Mutations in a nanobody designed against a nucleotidyltransferase family protein

The target was a nucleotidyltransferase family protein from an Elusimicrobiota bacterium, with the sequence: MSVIILAGGNAECMRLGEDYVPKLMIPIGGKPLLEHHIEWLKAAGQDSIRLCLGVNADAVRSHFSDGSAWGVRLQYLVYQNRIGNAGMVKSLGAASLPDDTLVLLGDVWARFDLAKMFEFHRSHAGLATLALRKPVKDDGAQTVVMGPSRRVVSFPDYPSDDPEAMAAVPVWIIRRALLHHVPDEGPCSFLKDVFPAAVRAGHELYGFPVAGEALDIGTPERLDQLSRRYAKSLAA

The starting nanobody, numbered sequentially rather than by an antibody scheme, was: QVQLVESGGGLVQPRGSLRLSCAASGFTDSILLMSWYRQAPGKEREMVSTIFLFYNKINYSDSVKGRFTISRDNAKNTVYLHMNSLKPEDTAVYYCNANLLLDSPWGQGTQVTVSS

Predicted structure:
Amino acid sequence: MSVIILAGGNAECMRLGEDYVPKLMIPIGGKPLLEHHIEWLKAAGQDSIRLCLGVNADAVRSHFSDGSAWGVRLQYLVYQNRIGNAGMVKSLGAASLPDDTLVLLGDVWARFDLAKMFEFHRSHAGLATLALRKPVKDDGAQTVVMGPSRRVVSFPDYPSDDPEAMAAVPVWIIRRALLHHVPDEGPCSFLKDVFPAAVRAGHELYGFPVAGEALDIGTPERLDQLSRRYAKSLAA
Amino acid sequence: QVQLVESGGGLVQPRGSLRLSCAASGFTDSILLMSWYRQAPGKEREMVSTIFLFYNKINYSDSVKGRFTISRDNAKNTVYLHMNSLKPEDTAVYYCNANLLLDSPWGQGTQVTVSS
């Protein structure tokens, strides 16, 4: 399986004083967030990773180099923010991608069983598998509703009173054929544009409810909470 | 909580040199970057230099670039400001600052005076 980390969008930096720090470099338990992602991906047998980075890419490259010190192979790509995350993946060219590609946004904390998610993805012929979690109060995540057999049926606006509503985790496995539905022009997002349009067009997408950790770390408060939880976990 | 203590300030002649130290104590593993700021009488506090602790990035203000050097000693949780070719315009109270996710503590400052 191919792995792409998208970490070049507007939400990829955090303001600290007069400086902007790449979220991938923010330490959790003394290790940068990207190092945690690498360890999680390696544990699932993934050791070849494409990093799509925007501003501050030099900071990430300077620390991680080719990834060999962490037992992985890192390829660095320039993120084209104006075309959106789906546009960015399509711009790599369908020929450069295998049939299945794991896409994750770099500002997520996700520590669920990837092997089971991949197993579920291979069990269906749909165009994608979307990681889903239970919604939380004041959730900023895209709401997703599944029907029977985990088929995705809709993407309602947040907040939703639907008891079946889930929150999207920005971790997806996509089939190469999905990229056929990404327009060649204009900004395009998987969650806001591609996935809803594919469902409306009758294509099959499936949800994977996660049993482990999947946390939105889009704010300093949520990152601090994660750091405290991680430190408590290590002490046990 | 993180506490910062500056030292090394003093009176120095023009074109002289001085080394400032900022020792961090407390929960120092959570520090993301450390900075030197300075404030001359009647002026706003301004950034002098910043060092990022998890990757090799250092920033300098244009007014000190080429004359000042920031460095760190991770074993001692200490950041240094090596000041060379000092000018009367460098006269200020120098403050150490650390940035964490939710907090940005300051030291009490150390006076640097360059005689005119």

All structures and binding outcomes described here were computed, and none was measured in an experiment.

The first variant carried K57S in CDR2, where the binder's Lys57 only grazed the target's Asn56. With this mutation, the binder was predicted to bind about as readily as before, and the starting design was retained. Ser57 made no stable contact, and the binder's Phe52 and Asn59 lost their contacts with the target's Asp19, apparently at little cost.

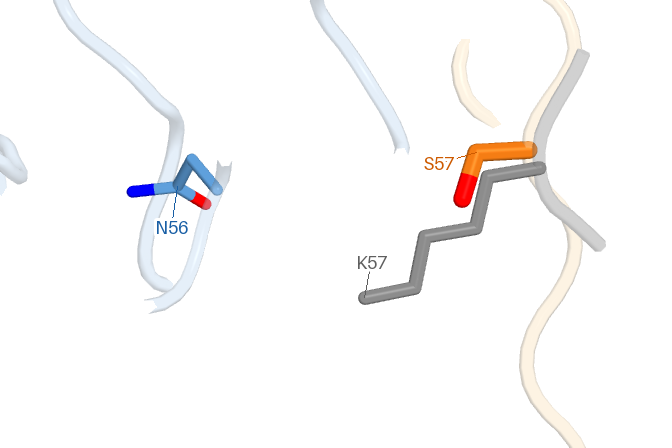
K57S beside the target's Asn56, with the old side chain in gray, the new one in orange and target residues in blue. Each close-up shows one of several predicted models, with close polar atoms joined by dashes; some don't hold up in repeat predictions, and the text doesn't count them.

L100W replaced a CDR3 leucine that made marginal contact with the target's Leu16. For this variant, the predicted affinity declined sharply. No reliable bound arrangement emerged, so new contacts could not be assigned. The bulky indole may not have fitted, or may have distorted the loop.

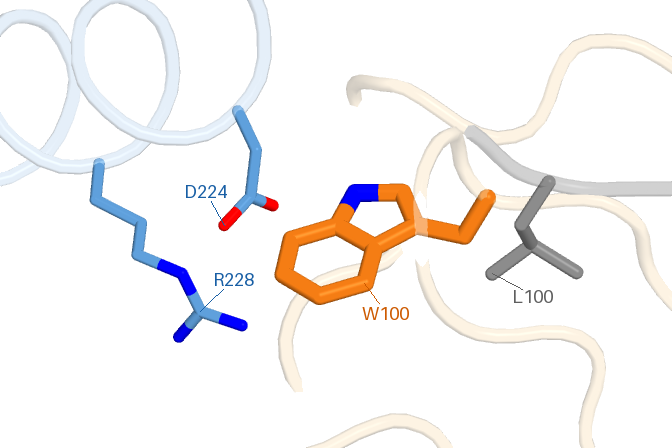
L100W with the target's Asp224 and Arg228.

N56S+L102Y changed the binder's Asn56, which brushed the target's Ser62, and Leu102 in CDR3, which lay against Pro220, Glu221 and Asp224 on a target helix. When both were applied, predicted binding went down steeply. The complex could not be modelled with confidence. A large ring may have suited the helix poorly, but the two effects could not be separated.

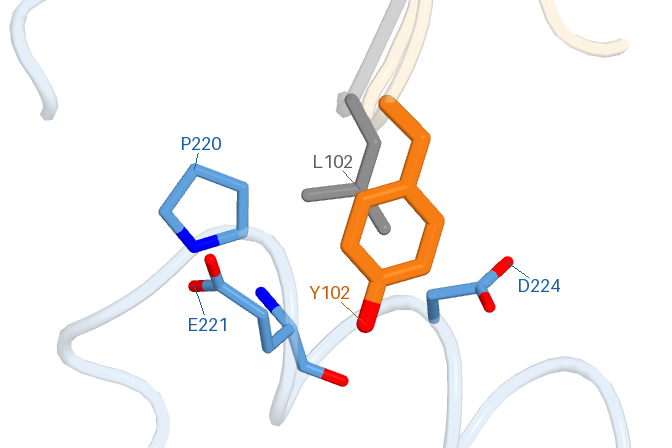
L102Y with the target's Pro220, Glu221 and Asp224.

In F54Y+N99R, the original Phe54 of CDR2 rested on the target's Pro27, while Asn99 of CDR3 touched Leu16 and hydrogen-bonded to the backbone of Gly17. Carrying this pair, the binder was predicted to bind more readily, and it became the best design so far. Tyr54 contacted Pro27 and Gly30, and its backbone hydrogen-bonded to the target's His63. Arg99 stayed against Leu16 and formed a salt bridge with Asp19. The binder's Leu32 lost contact with Leu16, as did Phe52 with Asp19 and Val21. Broader ring packing, charge pairing or both could have outweighed those losses.

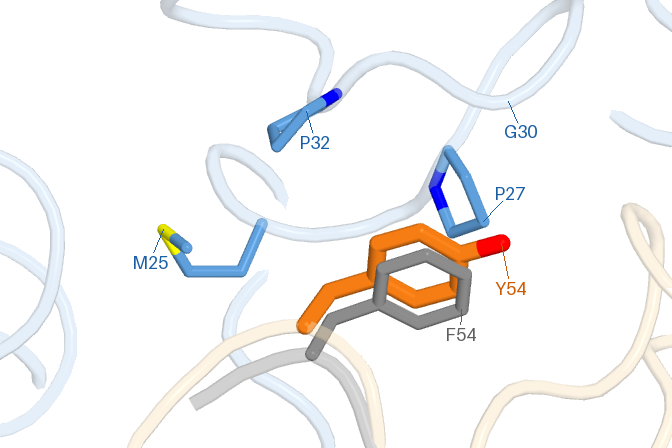
F54Y with the target's Met25, Pro27, Gly30 and Pro32.

F52V+Y55F altered two CDR2 aromatics: Phe52, now only skimming the target's Tyr20 and Val21, and Tyr55, which packed against Pro22, Met25 and Ala59. The computed affinity of this variant declined, and the pair was dropped. Val52 had no lasting contact, and Phe55 kept Met25 and Ala59 but not Pro22. The tyrosine hydroxyl may have helped fill this site, although the smaller residue at 52 could also have been responsible.

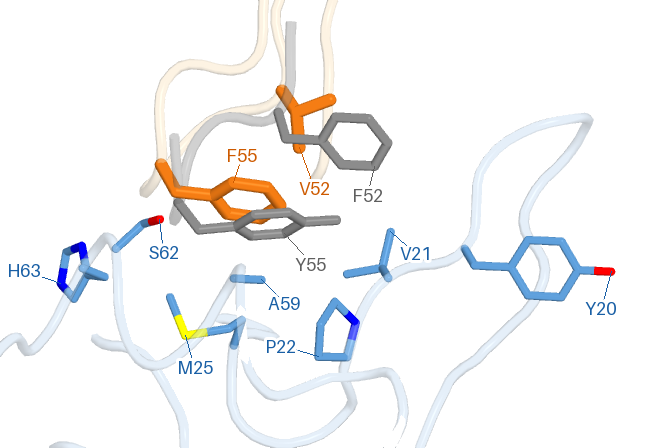
Y55F and F52V with the target's Tyr20, Val21, Pro22, Met25, Ala59, Ser62 and His63.

D29E+Y54E lengthened Asp29 in CDR1, which lightly touched the target's Pro27 and Gly30, and replaced Tyr54, which packed on the same residues and bonded through its backbone to His63. With these applied, predicted binding fell far below that of the best design so far. No dependable model of the complex was obtained. A carboxylate is costly to bury against nonpolar surface, which made Glu54 a plausible, though unproven, cause.

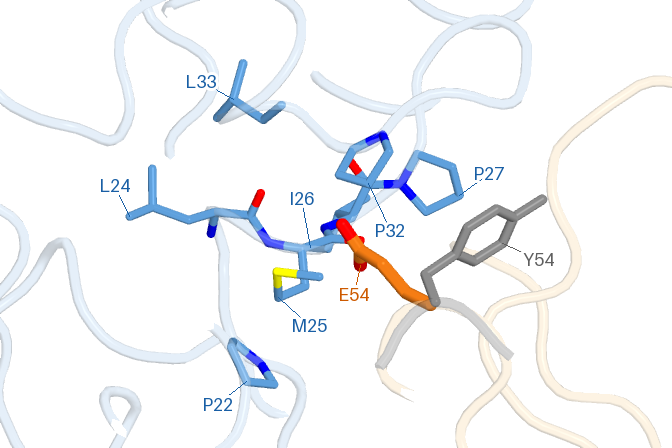
Y54E, laid onto the earlier design's pose, with the target's Pro22, Leu24, Met25, Ile26, Pro27, Pro32 and Leu33.

Y55S exchanged the ring lying against the target's Pro22, Met25 and Ala59 for a short polar side chain. The mutated binder was predicted to bind less readily. Ser55 barely reached Ala59, suggesting that a hydroxyl was of little use without a ring to span this hydrophobic patch.

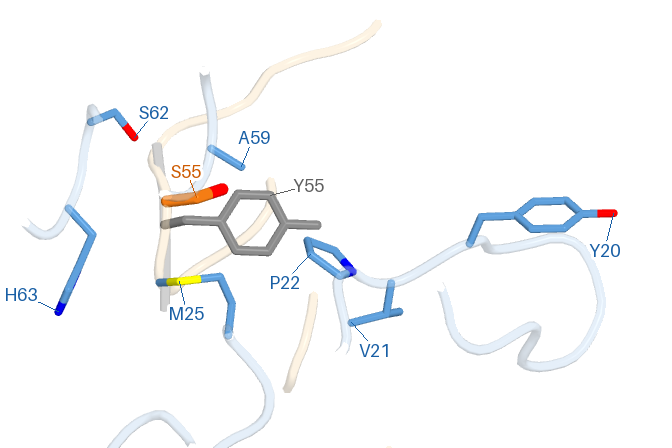
Y55S with the target's Tyr20, Val21, Pro22, Met25, Ala59, Ser62 and His63.

F27L+L101I changed Phe27 in CDR1, which had no persistent target contact, and Leu101 in CDR3, which sat among the target's Leu16, Ile26, Pro220, Leu223 and Asp224. For this variant, the modelled affinity improved, and both mutations were carried forward. Leu27 likewise stayed clear of the target, Ile101 retained Pro220, Leu223 and Asp224, and the binder's Leu32 gained contact with Val21. The contacts offered no clear explanation, and a subtle shift in either loop was possible.

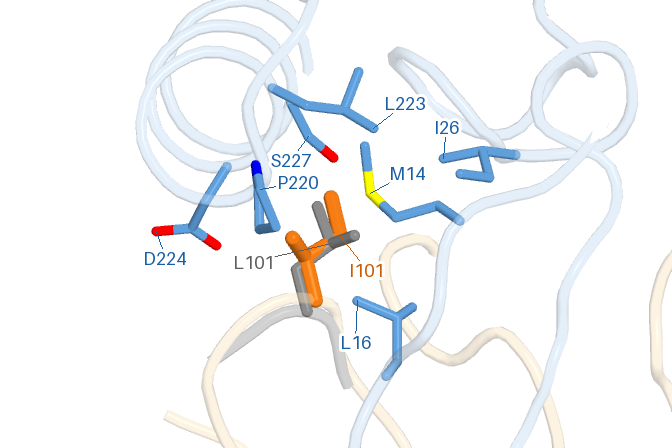
L101I with the target's Met14, Leu16, Ile26, Pro220, Leu223, Asp224 and Ser227.

N56Y+L102H replaced the binder's Asn56, whose backbone now hydrogen-bonded to the target's Ser62, and Leu102, which covered Pro220, Glu221 and Asp224. Once these were introduced, predicted binding went down substantially. Tyr56 preserved the backbone bond, but His102 touched only Asp224. The binder's Tyr55 gained His63, while Leu32 lost Val21. The polar imidazole probably covered the helix less well than leucine, though Tyr56 may have contributed.

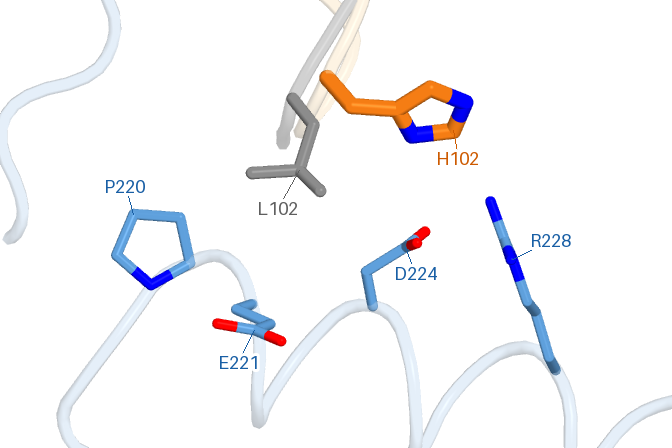
L102H with the target's Pro220, Glu221, Asp224 and Arg228.

Y54K put a flexible cation in place of the ring that now contacted the target's Pro27, Gly30 and Pro32. With lysine there, the binder was expected to bind far less readily. Lys54 kept Pro27 and the backbone bond to His63 but lost Gly30 and Pro32. This proline-rich surface seemed to need a broad, flat side chain more than a long, charged one.

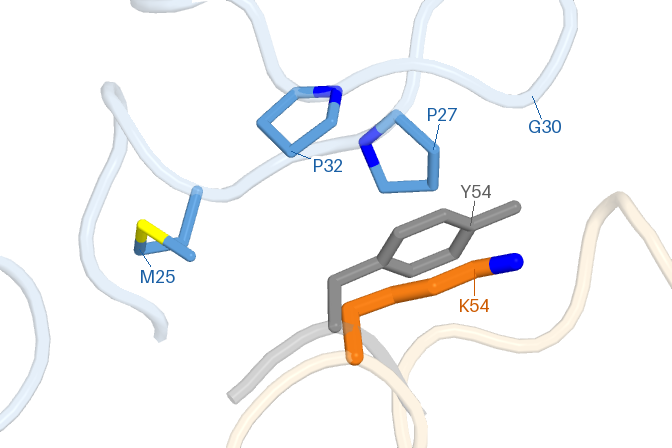
Y54K with the target's Met25, Pro27, Gly30 and Pro32.

L32I moved the branch point of a CDR1 side chain that lay against the target's Val21, Ile26 and Pro27. The predicted affinity improved, making this variant the best design so far. Ile32 held Val21 and Pro27 but no longer touched Ile26. Added contact therefore did not explain the gain, and the more constrained β-branched residue may simply have fitted better.

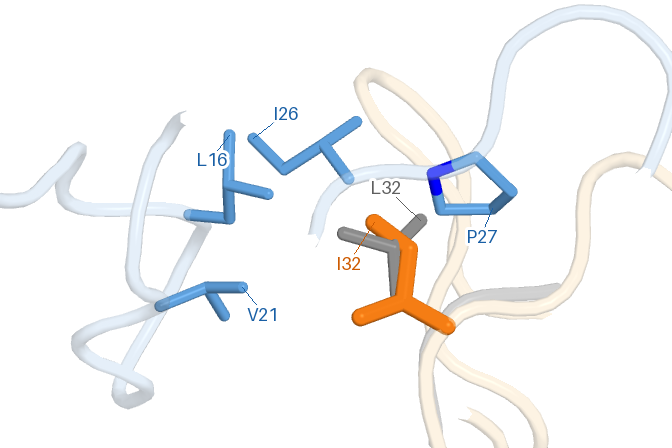
L32I with the target's Leu16, Val21, Ile26 and Pro27.

L33S shortened the neighboring Leu33, which leaned on the target's Asp19. When it was applied, computed binding stayed essentially flat, and leucine was kept. Ser33 scarcely touched Asp19, and the binder's Arg99 lost both its salt bridge to Asp19 and a hydrogen bond to the Leu16 backbone. New packing of the binder's Phe52 on Asp19 and Asn56 on Ser62 may have compensated.

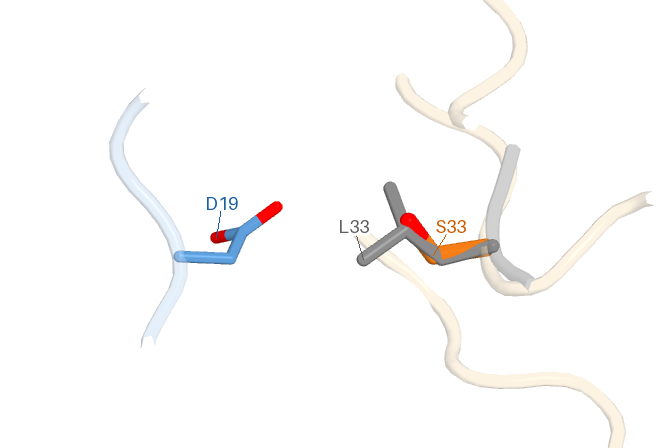
L33S with the target's Asp19.

Y55S+I101L again removed the ring from the target's Pro22, Met25 and Ala59, and reverted Ile101, which now touched Ile26, Pro220, Leu223 and Asp224. Bearing both, the binder was predicted to bind less readily. Ser55 contacted only Ala59, whereas Leu101 kept the isoleucine's partners and added Leu16, and the binder's Asn56 packed against Ser62. Since Y55S had been unfavorable alone, the missing ring probably sufficed to explain the decline.

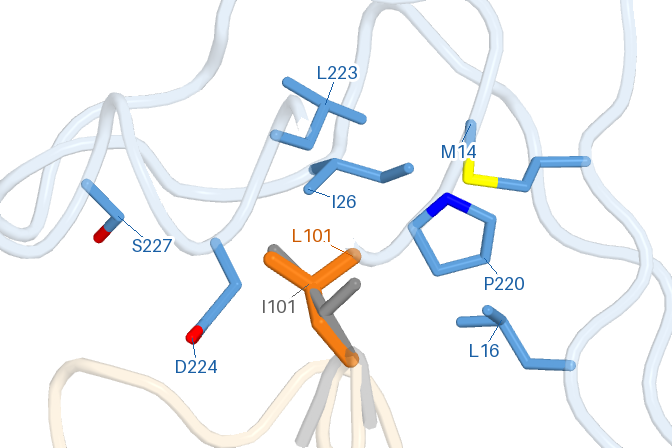
I101L with the target's Met14, Leu16, Ile26, Pro220, Leu223, Asp224 and Ser227.

Y54A+Y55H replaced both CDR2 tyrosines, the first lying on the target's Pro27, Gly30 and Pro32, and the second on Pro22, Met25 and Ala59. The modelled affinity of this variant declined. Ala54 retained only the backbone bond to His63, and His55 only the contact with Ala59. The binder's Phe52 gained Val21 and Pro22, but this apparently did not make up for the lost tyrosine packing.

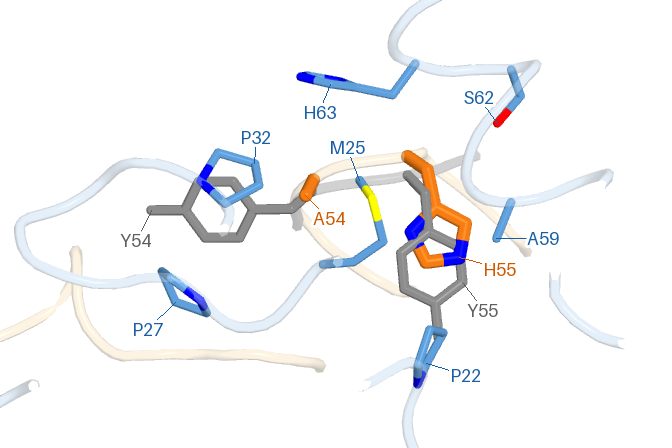
Y55H and Y54A with the target's Pro22, Met25, Pro27, Pro32, Ala59, Ser62 and His63.

L102G removed the side chain resting on the target's Pro220, Glu221 and Asp224. With this change alone, predicted binding went down. Gly102 only grazed Asp224 and Arg228, although the binder's Asn56 gained packing on Ser62. Leucine had probably been useful in covering the proline ring and the aliphatic parts of the acidic residues, and glycine may also have loosened the loop.

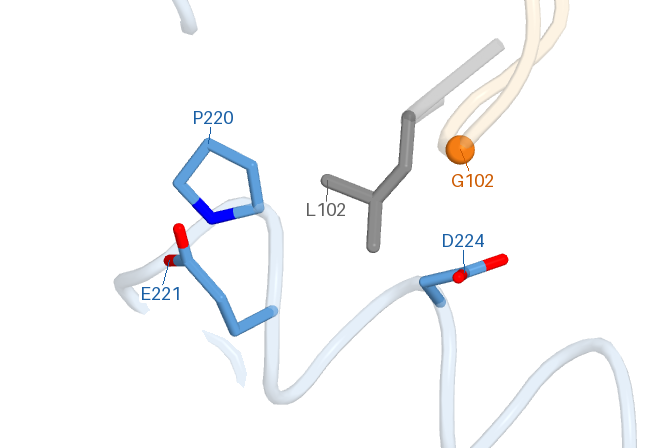
L102G with the target's Pro220, Glu221 and Asp224.

L33D introduced an acid where the binder's Leu33 met the target's Asp19. The resulting binder was predicted to bind much less readily. Asp33 made no stable contact, the binder's Ile32 lost Val21, and Arg99 lost its packing on Leu16. Because neutral serine had been tolerated here, repulsion between the carboxylates was a likelier cause than the loss of leucine.

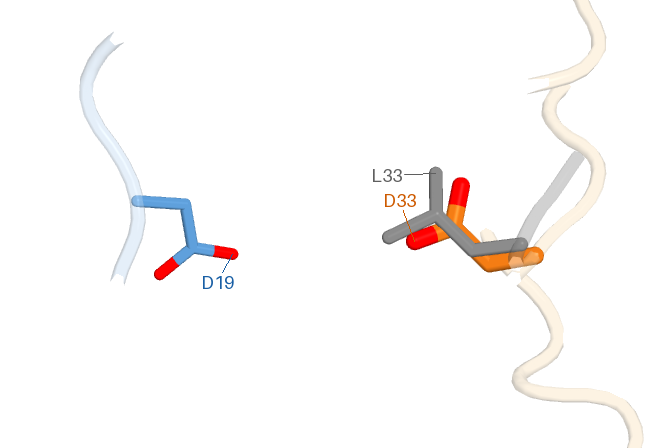
L33D with the target's Asp19.

Y55N+L102F changed Tyr55, on the target's Pro22, Met25 and Ala59, together with Leu102, on Pro220, Glu221 and Asp224. For this variant, the computed affinity declined sharply. Asn55 barely reached Ala59 and Ser62, Phe102 kept the leucine's partners, and the binder's Tyr54 traded Gly30 for Met25. Losing the ring at 55 probably contributed, while the contacts did not reveal whether Phe102 added a penalty.

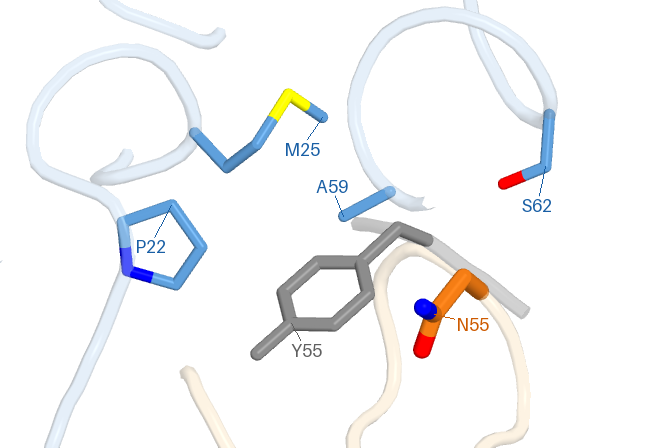
Y55N with the target's Pro22, Met25, Ala59 and Ser62.

The best design overall carried F27L+L32I+F54Y+N99R+L101I. It had a confidently modelled interface and was predicted to bind far better than the starting nanobody.

Its sequence was: QVQLVESGGGLVQPRGSLRLSCAASGLTDSIILMSWYRQAPGKEREMVSTIFLYYNKINYSDSVKGRFTISRDNAKNTVYLHMNSLKPEDTAVYYCNARLILDSPWGQGTQVTVSS

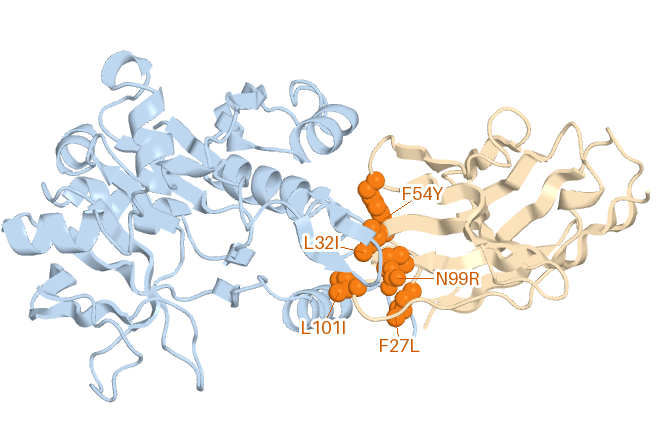
The whole final complex, with the target in pale blue, the binder in pale orange and the side chains that differ from the start as orange spheres.

Taken together, the predictions favored a largely nonpolar interface spread over all three CDRs. In CDR2, they favored tyrosine at 54 for the target's Pro27, Gly30 and Pro32, and at 55 for Pro22, Met25 and Ala59, with backbone hydrogen bonds from binder positions 54 and 56 to His63 and Ser62. Aliphatic residues suited the other main sites: Ile32 against the target's Val21 and Pro27, and Ile101 and Leu102 along the helix from Pro220 to Asp224. Near the target's Asp19, the preferred arrangement was Arg99 with a neutral residue at 33. Neither Arg99 nor Ile101 was tested alone, however, and the salt bridge could be lost with little predicted change.

The predictions argued against a charge at 54, a small polar residue at 55, an acid at 33, tryptophan at 100 and glycine at 102. Rings at 102 also appeared only in much weaker predicted binders, though always alongside another mutation.